Target, a ClpP/crotonase-like domain-containing protein from Rhizophagus: MFVTDIRICNEKNFYFCFNEVKVGLLPAIISQYIVPELGLFKTKQYMLTGEKIFTKQALNDRIISTSATDDNDLNKKVEEYTKMLLSSAPKAMGKIKKLIQIINSTDINDDKKKDFIKEQFIQMMNSEEAIHGIKAFSMKQIPDWFKSNM

Starting design, a 68-residue minibinder: SLENMRPERIVARVRRRGRPIEEVRLYVLQEGLFLVRAPGLVKLSARRGDAEIAAESLAAELRREAAQ

The site combined the target's N-terminal strand (Asp5 to Asn10) with a neighbouring helical surface that included Val78, Leu85, Leu86 and Lys97. The binder laid its fourth strand beside the target's strand, with Gly40, Val42 and Leu44 making backbone hydrogen bonds. Binder residues Gln30 and Leu33 rested near the target's Leu86, and binder Asp50 formed a salt bridge with the target's Lys97. All structures and binding effects described here were computed, and however believable, none was measured.

## Mutant 1: Leu33Val/Val42Phe

Leu33Val/Val42Phe was a poorer predicted binder than the starting design. On the third strand, Val33 still touched the target's Leu85 and Leu86. Phe42 kept its backbone bond to the target's Ile8 and its packing on Leu74 and Val78. A few contacts appeared elsewhere, but binder Arg37 lost its hydrogen bond to the target's Asn75. The large ring may have crowded that corner, or the shorter Val33 may have packed less well.

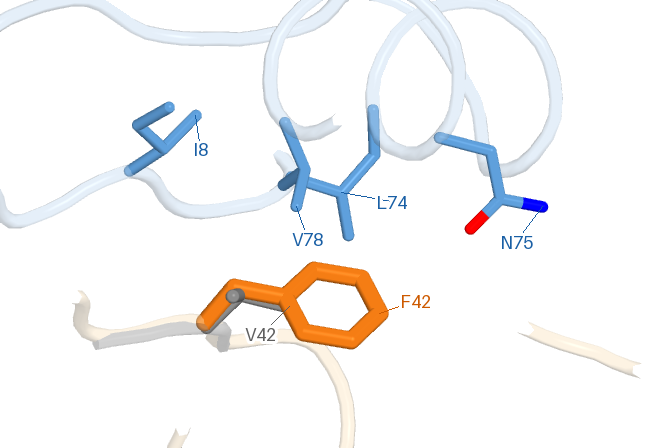
Val42Phe near target Ile8, Leu74, Asn75 and Val78, with the old side chain gray, the new one orange and target residues blue. Dashes in these pictures mark polar contacts in a single prediction; only those that persist from model to model count as bonds in the text.

## Mutant 2: Arg37Leu/Gly40Glu

Predicted binding was sharply reduced by Arg37Leu/Gly40Glu, and the binder could no longer be placed reliably. Leucine could not supply the side-chain hydrogen bond that Arg37 had made to the target's Asn75. Glutamate brought charge and less backbone freedom to the loop where Gly40 had bonded to the target's Asn10. Either could have been responsible.

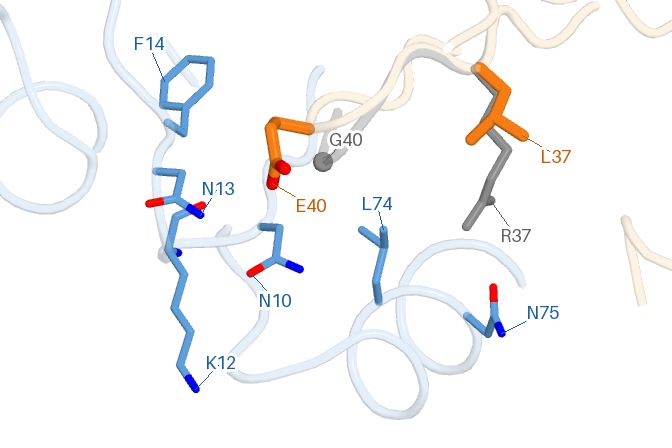
Arg37Leu/Gly40Glu with target Asn10, Phe14, Leu74 and Asn75.

## Mutant 3: Ser1His/Leu44Asn

Ser1His/Leu44Asn ranked far worse than the starting design and gave no dependable bound structure. Ser1 had only grazed the target's Glu79, whereas Leu44 had packed on the target's Ile6 and Leu85 from the paired strand. Burying a polar amide among hydrocarbons costs it its bonds to water, so Asn44 was the likelier cause, though it was not tested alone.

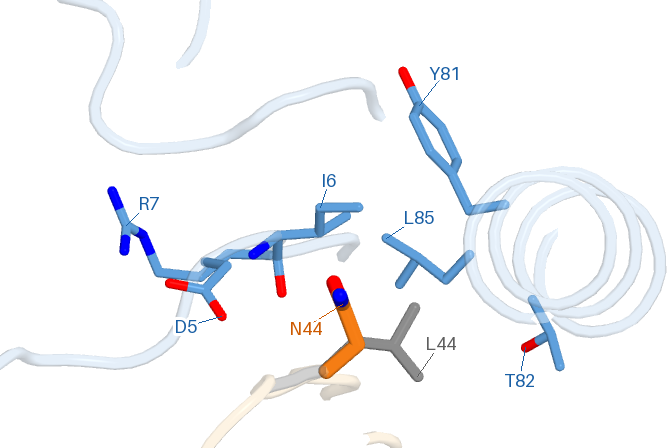
Leu44Asn, overlaid on the earlier design's pose, among target Ile6, Tyr81, Thr82 and Leu85.

## Mutant 4: Ser45Asp

Ser45Asp left predicted binding essentially unchanged. Ser45, on the fourth strand, had hydrogen-bonded to the target's Lys97. Aspartate turned this into a salt bridge and bonded to the backbone of the target's Asp5, but also came close to that residue's negative charge. Attraction and repulsion may have cancelled.

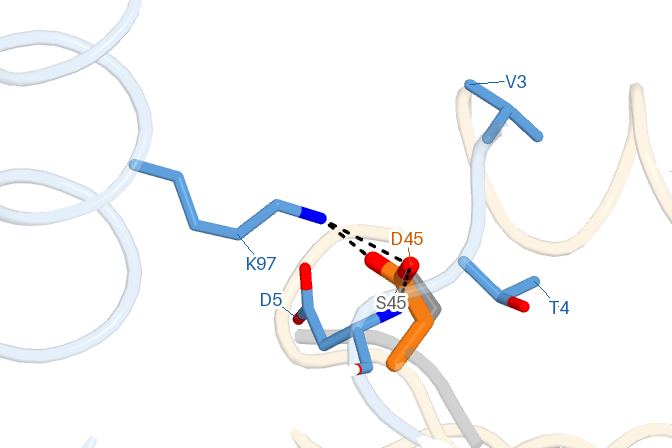
Ser45Asp beside target Thr4, Asp5 and Lys97.

## Mutant 5: Leu41Val

Leu41Val outperformed the starting design in silico and became the best design so far. Both side chains packed on the target's Cys9 and Phe14, so the contacts did not explain the gain. Valine branches at its beta carbon and favors strand geometry, which may have steadied the start of the fourth strand.

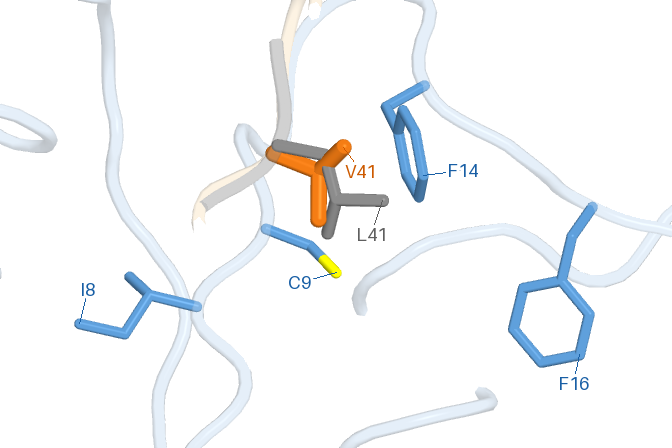
Leu41Val near target Ile8, Cys9, Phe14 and Phe16.

## Mutant 6: Val41Leu/Leu44Phe

Val41Leu/Leu44Phe ranked about level with the best design so far and was not kept. Leu41 again touched the target's Cys9 and Phe14. Phe44 retained leucine's contacts and reached further, to the target's Val78, Tyr81 and Thr82, while binder Leu29 and Gln30 lost touch with target Thr82 and Phe146, respectively. Since this mutant gave up the helpful valine yet held its rank, the ring probably made up the difference.

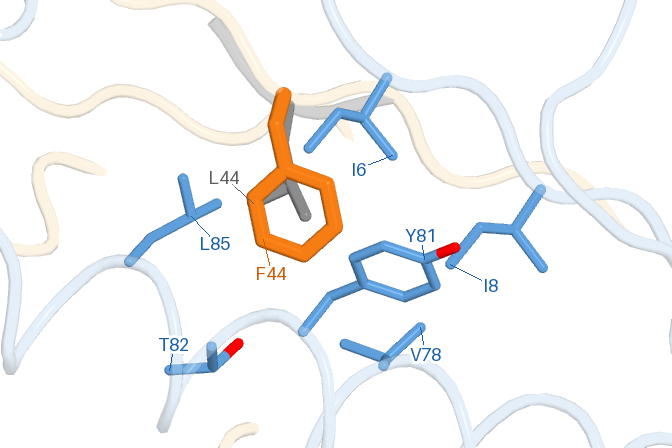
Leu44Phe among target Ile6, Val78, Tyr81, Thr82 and Leu85.

## Mutant 7: Gly40Met/Val41Ile

With Gly40Met/Val41Ile, predicted binding barely moved. Met40 preserved the backbone bond to the target's Asn10 and added packing on Asn10, Lys12 and Phe14. Ile41, beta-branched like valine, touched the same target residues as before. Position 40 could therefore accept a side chain in this pairing, but the added contact brought no net benefit.

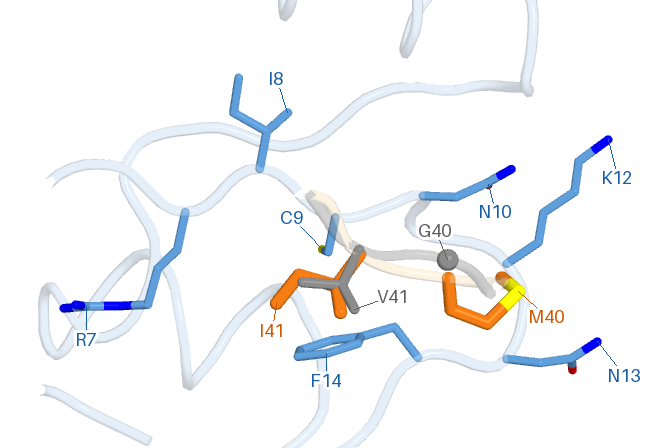
Gly40Met/Val41Ile beside target Cys9, Asn10, Lys12 and Phe14.

## Mutant 8: Leu33Trp/Lys43Phe

Leu33Trp/Lys43Phe performed much like the best design so far in silico. Trp33 kept the target's Leu85 and traded Leu86 for Asp5 and Met93. Phe43 lay on the target's Thr4 and Arg7, as lysine had, and also reached Met1 and Phe16. Meanwhile, binder Leu2 and Leu29 lost their packing on the target's helix. The larger rings seemed to redistribute contact without improving the fit.

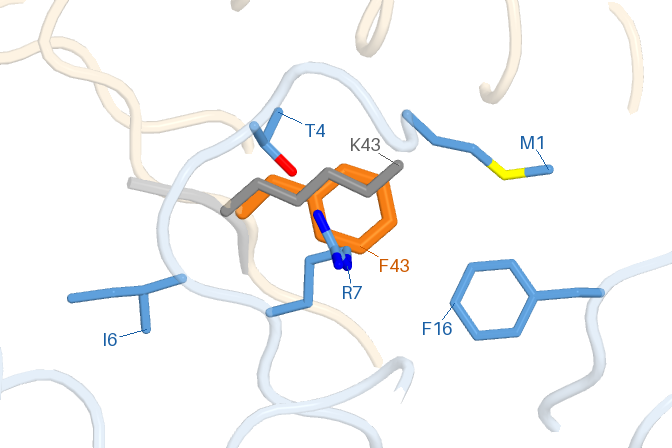
Lys43Phe with target Met1, Thr4, Arg7 and Phe16.

## Mutant 9: Leu33Tyr/Leu44Ile

Leu33Tyr/Leu44Ile reduced predicted binding. Tyr33 kept leucine's packing, reached the target's Met93 and hydrogen-bonded to the backbone of the target's Leu85. Ile44 preserved the strand pairing and its contact with the target's Ile6, but no longer touched Leu85. That shortened reach was a plausible cause, although a cost from the tyrosine could not be excluded.

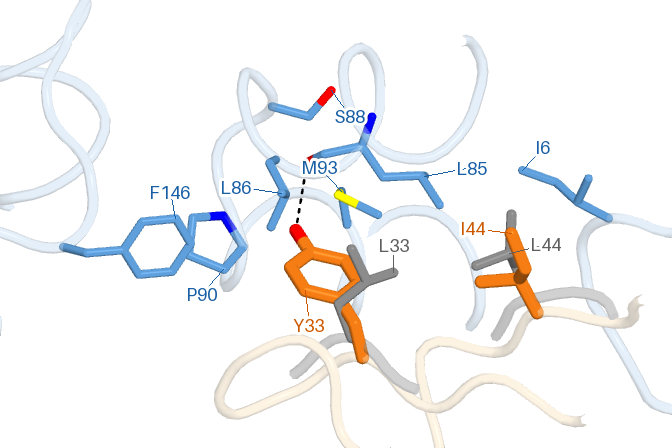
Leu33Tyr/Leu44Ile near target Ile6, Leu85, Leu86 and Met93.

## Mutant 10: Leu2Val/Gln30Arg

Predicted binding improved with Leu2Val/Gln30Arg, and both swaps joined Val41 in the best design so far. On the second strand, Gln30 had simply rested on the target's Leu86 and Phe146. Arg30 added packing on the target's Pro90 and hydrogen bonds to the backbone of Leu85 and Ser88. Carbonyls at the end of a helix often lack partners, and arginine's long, positively charged side chain suits them.

At the N-terminus, Val2 exchanged leucine's packing on the target's Val78 for a backbone bond to Glu79, and binder Glu3 gained a bond to the target's Asn75. Either swap, or both, could have produced the gain.

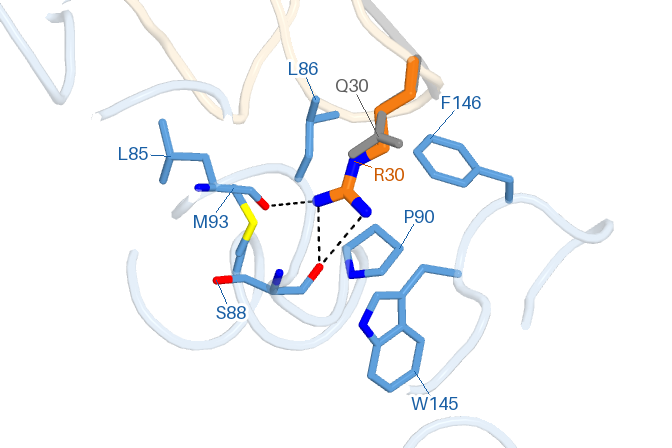
Gln30Arg with target Leu85, Leu86, Ser88, Pro90 and Phe146.

## Mutant 11: Leu29Ile/Arg30Leu

Leu29Ile/Arg30Leu underperformed the best design so far in silico. Position 29 shifted its packing from the target's Thr82 to Leu86. Leu30 still touched the target's Leu86 and Phe146, but lost Pro90 and the hydrogen bonds to the helix end. This supported a role for arginine's polar tip, though Ile29 may have shared in the loss.

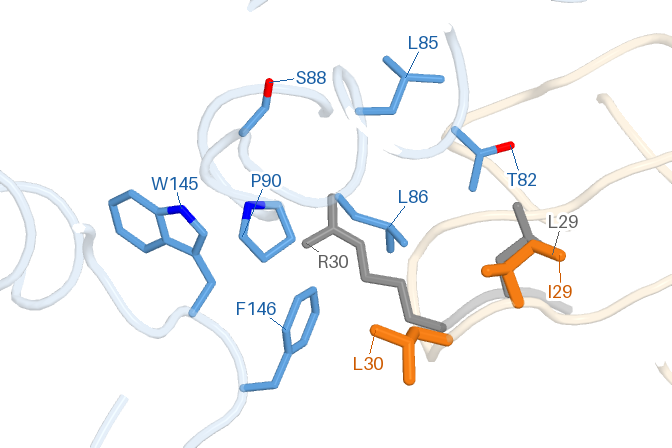
Leu29Ile/Arg30Leu near target Thr82, Leu85, Leu86, Ser88 and Pro90.

## Mutant 12: Leu44Phe/Asp50Asn

Leu44Phe/Asp50Asn was neither a better nor a poorer predicted binder, and was set aside. Phe44 again extended to the target's Val78, Tyr81 and Thr82. In the binder's helix, Asn50 bonded to the backbone of the target's Val3 but, being neutral, gave up the salt bridge to Lys97. Better packing may have offset the lost charge pair, or both effects may have been small.

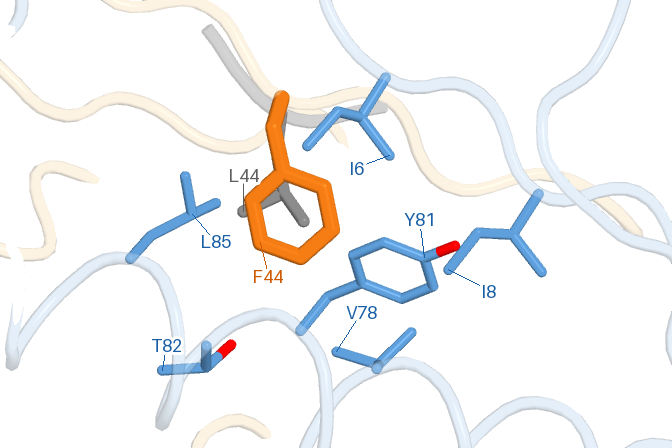
Leu44Phe beside target Ile6, Ile8, Val78, Tyr81, Thr82 and Leu85.

## Mutant 13: Val2Asn/Ala54Asn

A large drop in predicted binding followed Val2Asn/Ala54Asn. Asn2 lost the backbone bond to the target's Glu79 and only brushed Val78 and Thr82. Asn54 gained a hydrogen bond to the target's Thr4, which alanine had scarcely touched. Asparagine is a much weaker helix former than alanine, so it may have unsettled the binder's helix. The contacts alone did not account for so large a drop.

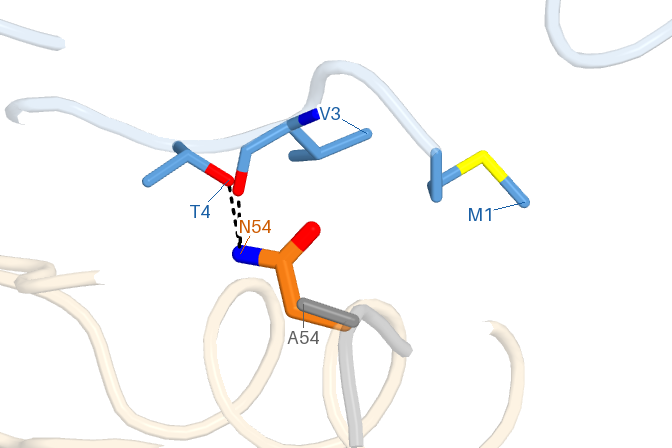
Ala54Asn near target Met1, Val3 and Thr4.

## Mutant 14: Val2Ala/Pro39Ala

Val2Ala/Pro39Ala ranked worse than the best design so far. Neither alanine held a lasting contact with the target, so the bond from position 2 to the target's Glu79 disappeared, as did proline's faint touch on the target's Phe14. A looser N-terminus or a more flexible loop before the fourth strand could explain the result.

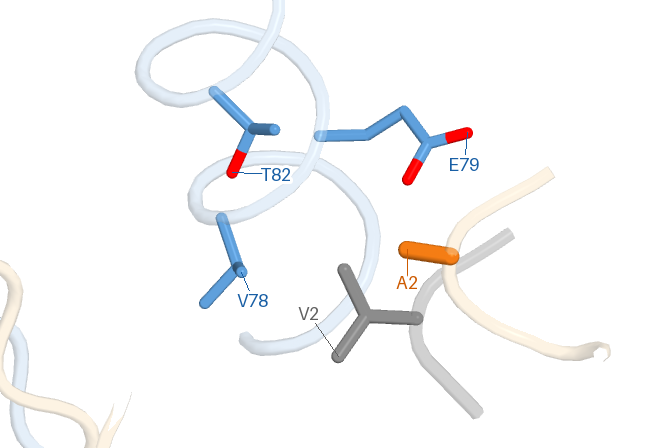
Val2Ala with target Val78, Glu79 and Thr82.

## Mutant 15: Ser1Leu

Ser1Leu alone made a poorer predicted binder. Like serine, leucine hardly touched the target's Glu79, but neighbouring Val2 lost its backbone bond to that residue. A bulky hydrophobic group beside the carboxylate may have displaced the N-terminus while offering nothing in return.

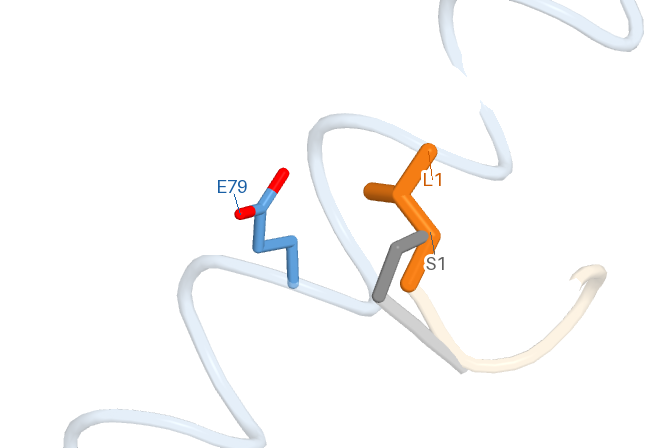
Ser1Leu beside target Glu79.

## Mutant 16: Lys43Gln/Leu44Phe

Lys43Gln/Leu44Phe ranked better, and both swaps were kept. Lys43 had bonded to the backbone of the target's Met1. Gln43 bonded to the target's Thr4 instead and still packed on Thr4 and Arg7, without placing a positive charge beside that arginine. Phe44 once more spanned the target's Ile6, Val78, Tyr81, Thr82 and Leu85, while binder Leu29 lost its contact with Thr82. The ring's earlier partner swaps may have masked its benefit, but glutamine's share of this gain remained unknown.

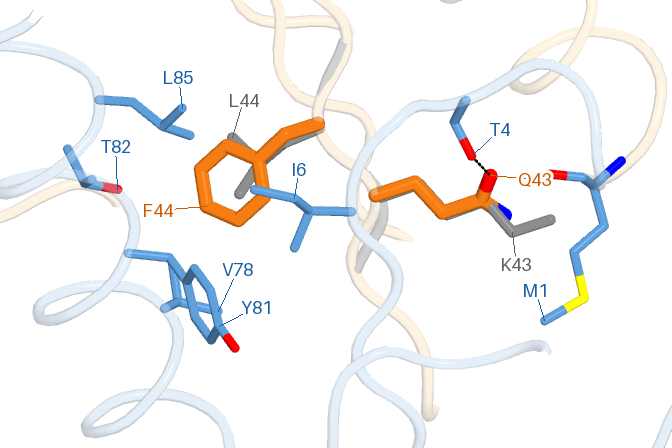
Lys43Gln/Leu44Phe with target Met1, Thr4, Ile6, Val78, Tyr81, Thr82 and Leu85.

## The resulting design

Mutant 16 was the best design overall. Carrying Leu2Val/Gln30Arg/Leu41Val/Lys43Gln/Leu44Phe, it ranked far better than the starting design, and its interface was predicted with confidence.

Final sequence: SVENMRPERIVARVRRRGRPIEEVRLYVLREGLFLVRAPGVVQFSARRGDAEIAAESLAAELRREAAQ

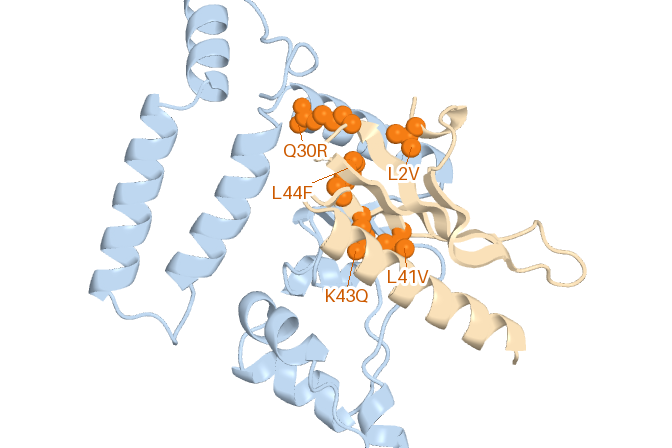
The whole final complex, with the target pale blue, the binder pale orange and side chains that differ from the start as orange spheres.

## What this target wants from a binder

The predictions favored a binder strand paired with the target's N-terminal strand through the backbone of positions 40, 42 and 44. The best design combined a small beta-branched residue at 41, against the target's Cys9 and Phe14, with valine at 42, neutral polar glutamine at 43 and phenylalanine at 44, in the hydrophobic space between the target's Ile6 and Leu85. Only the gain at 41 came from a single swap.

Around this strand, the predictions favored arginine at 30 to bond with the target's helix end, and an N-terminal Ser1 and Val2 that let the backbone reach the target's Glu79. No mutant improved on Leu33 against the target's Leu85 and Leu86, Arg37 at its Asn75, or Asp50 at its Lys97.

The swaps to avoid were leucine at 1 and, less certainly because they came in pairs, asparagine or isoleucine at 44, phenylalanine at 42, leucine at 30, asparagine or alanine at 2, asparagine at 54, and Arg37Leu with Gly40Glu. Extra bulk at 33, 40 and 43 and a negative charge beside the target's Asp5 added contacts without improving predicted binding.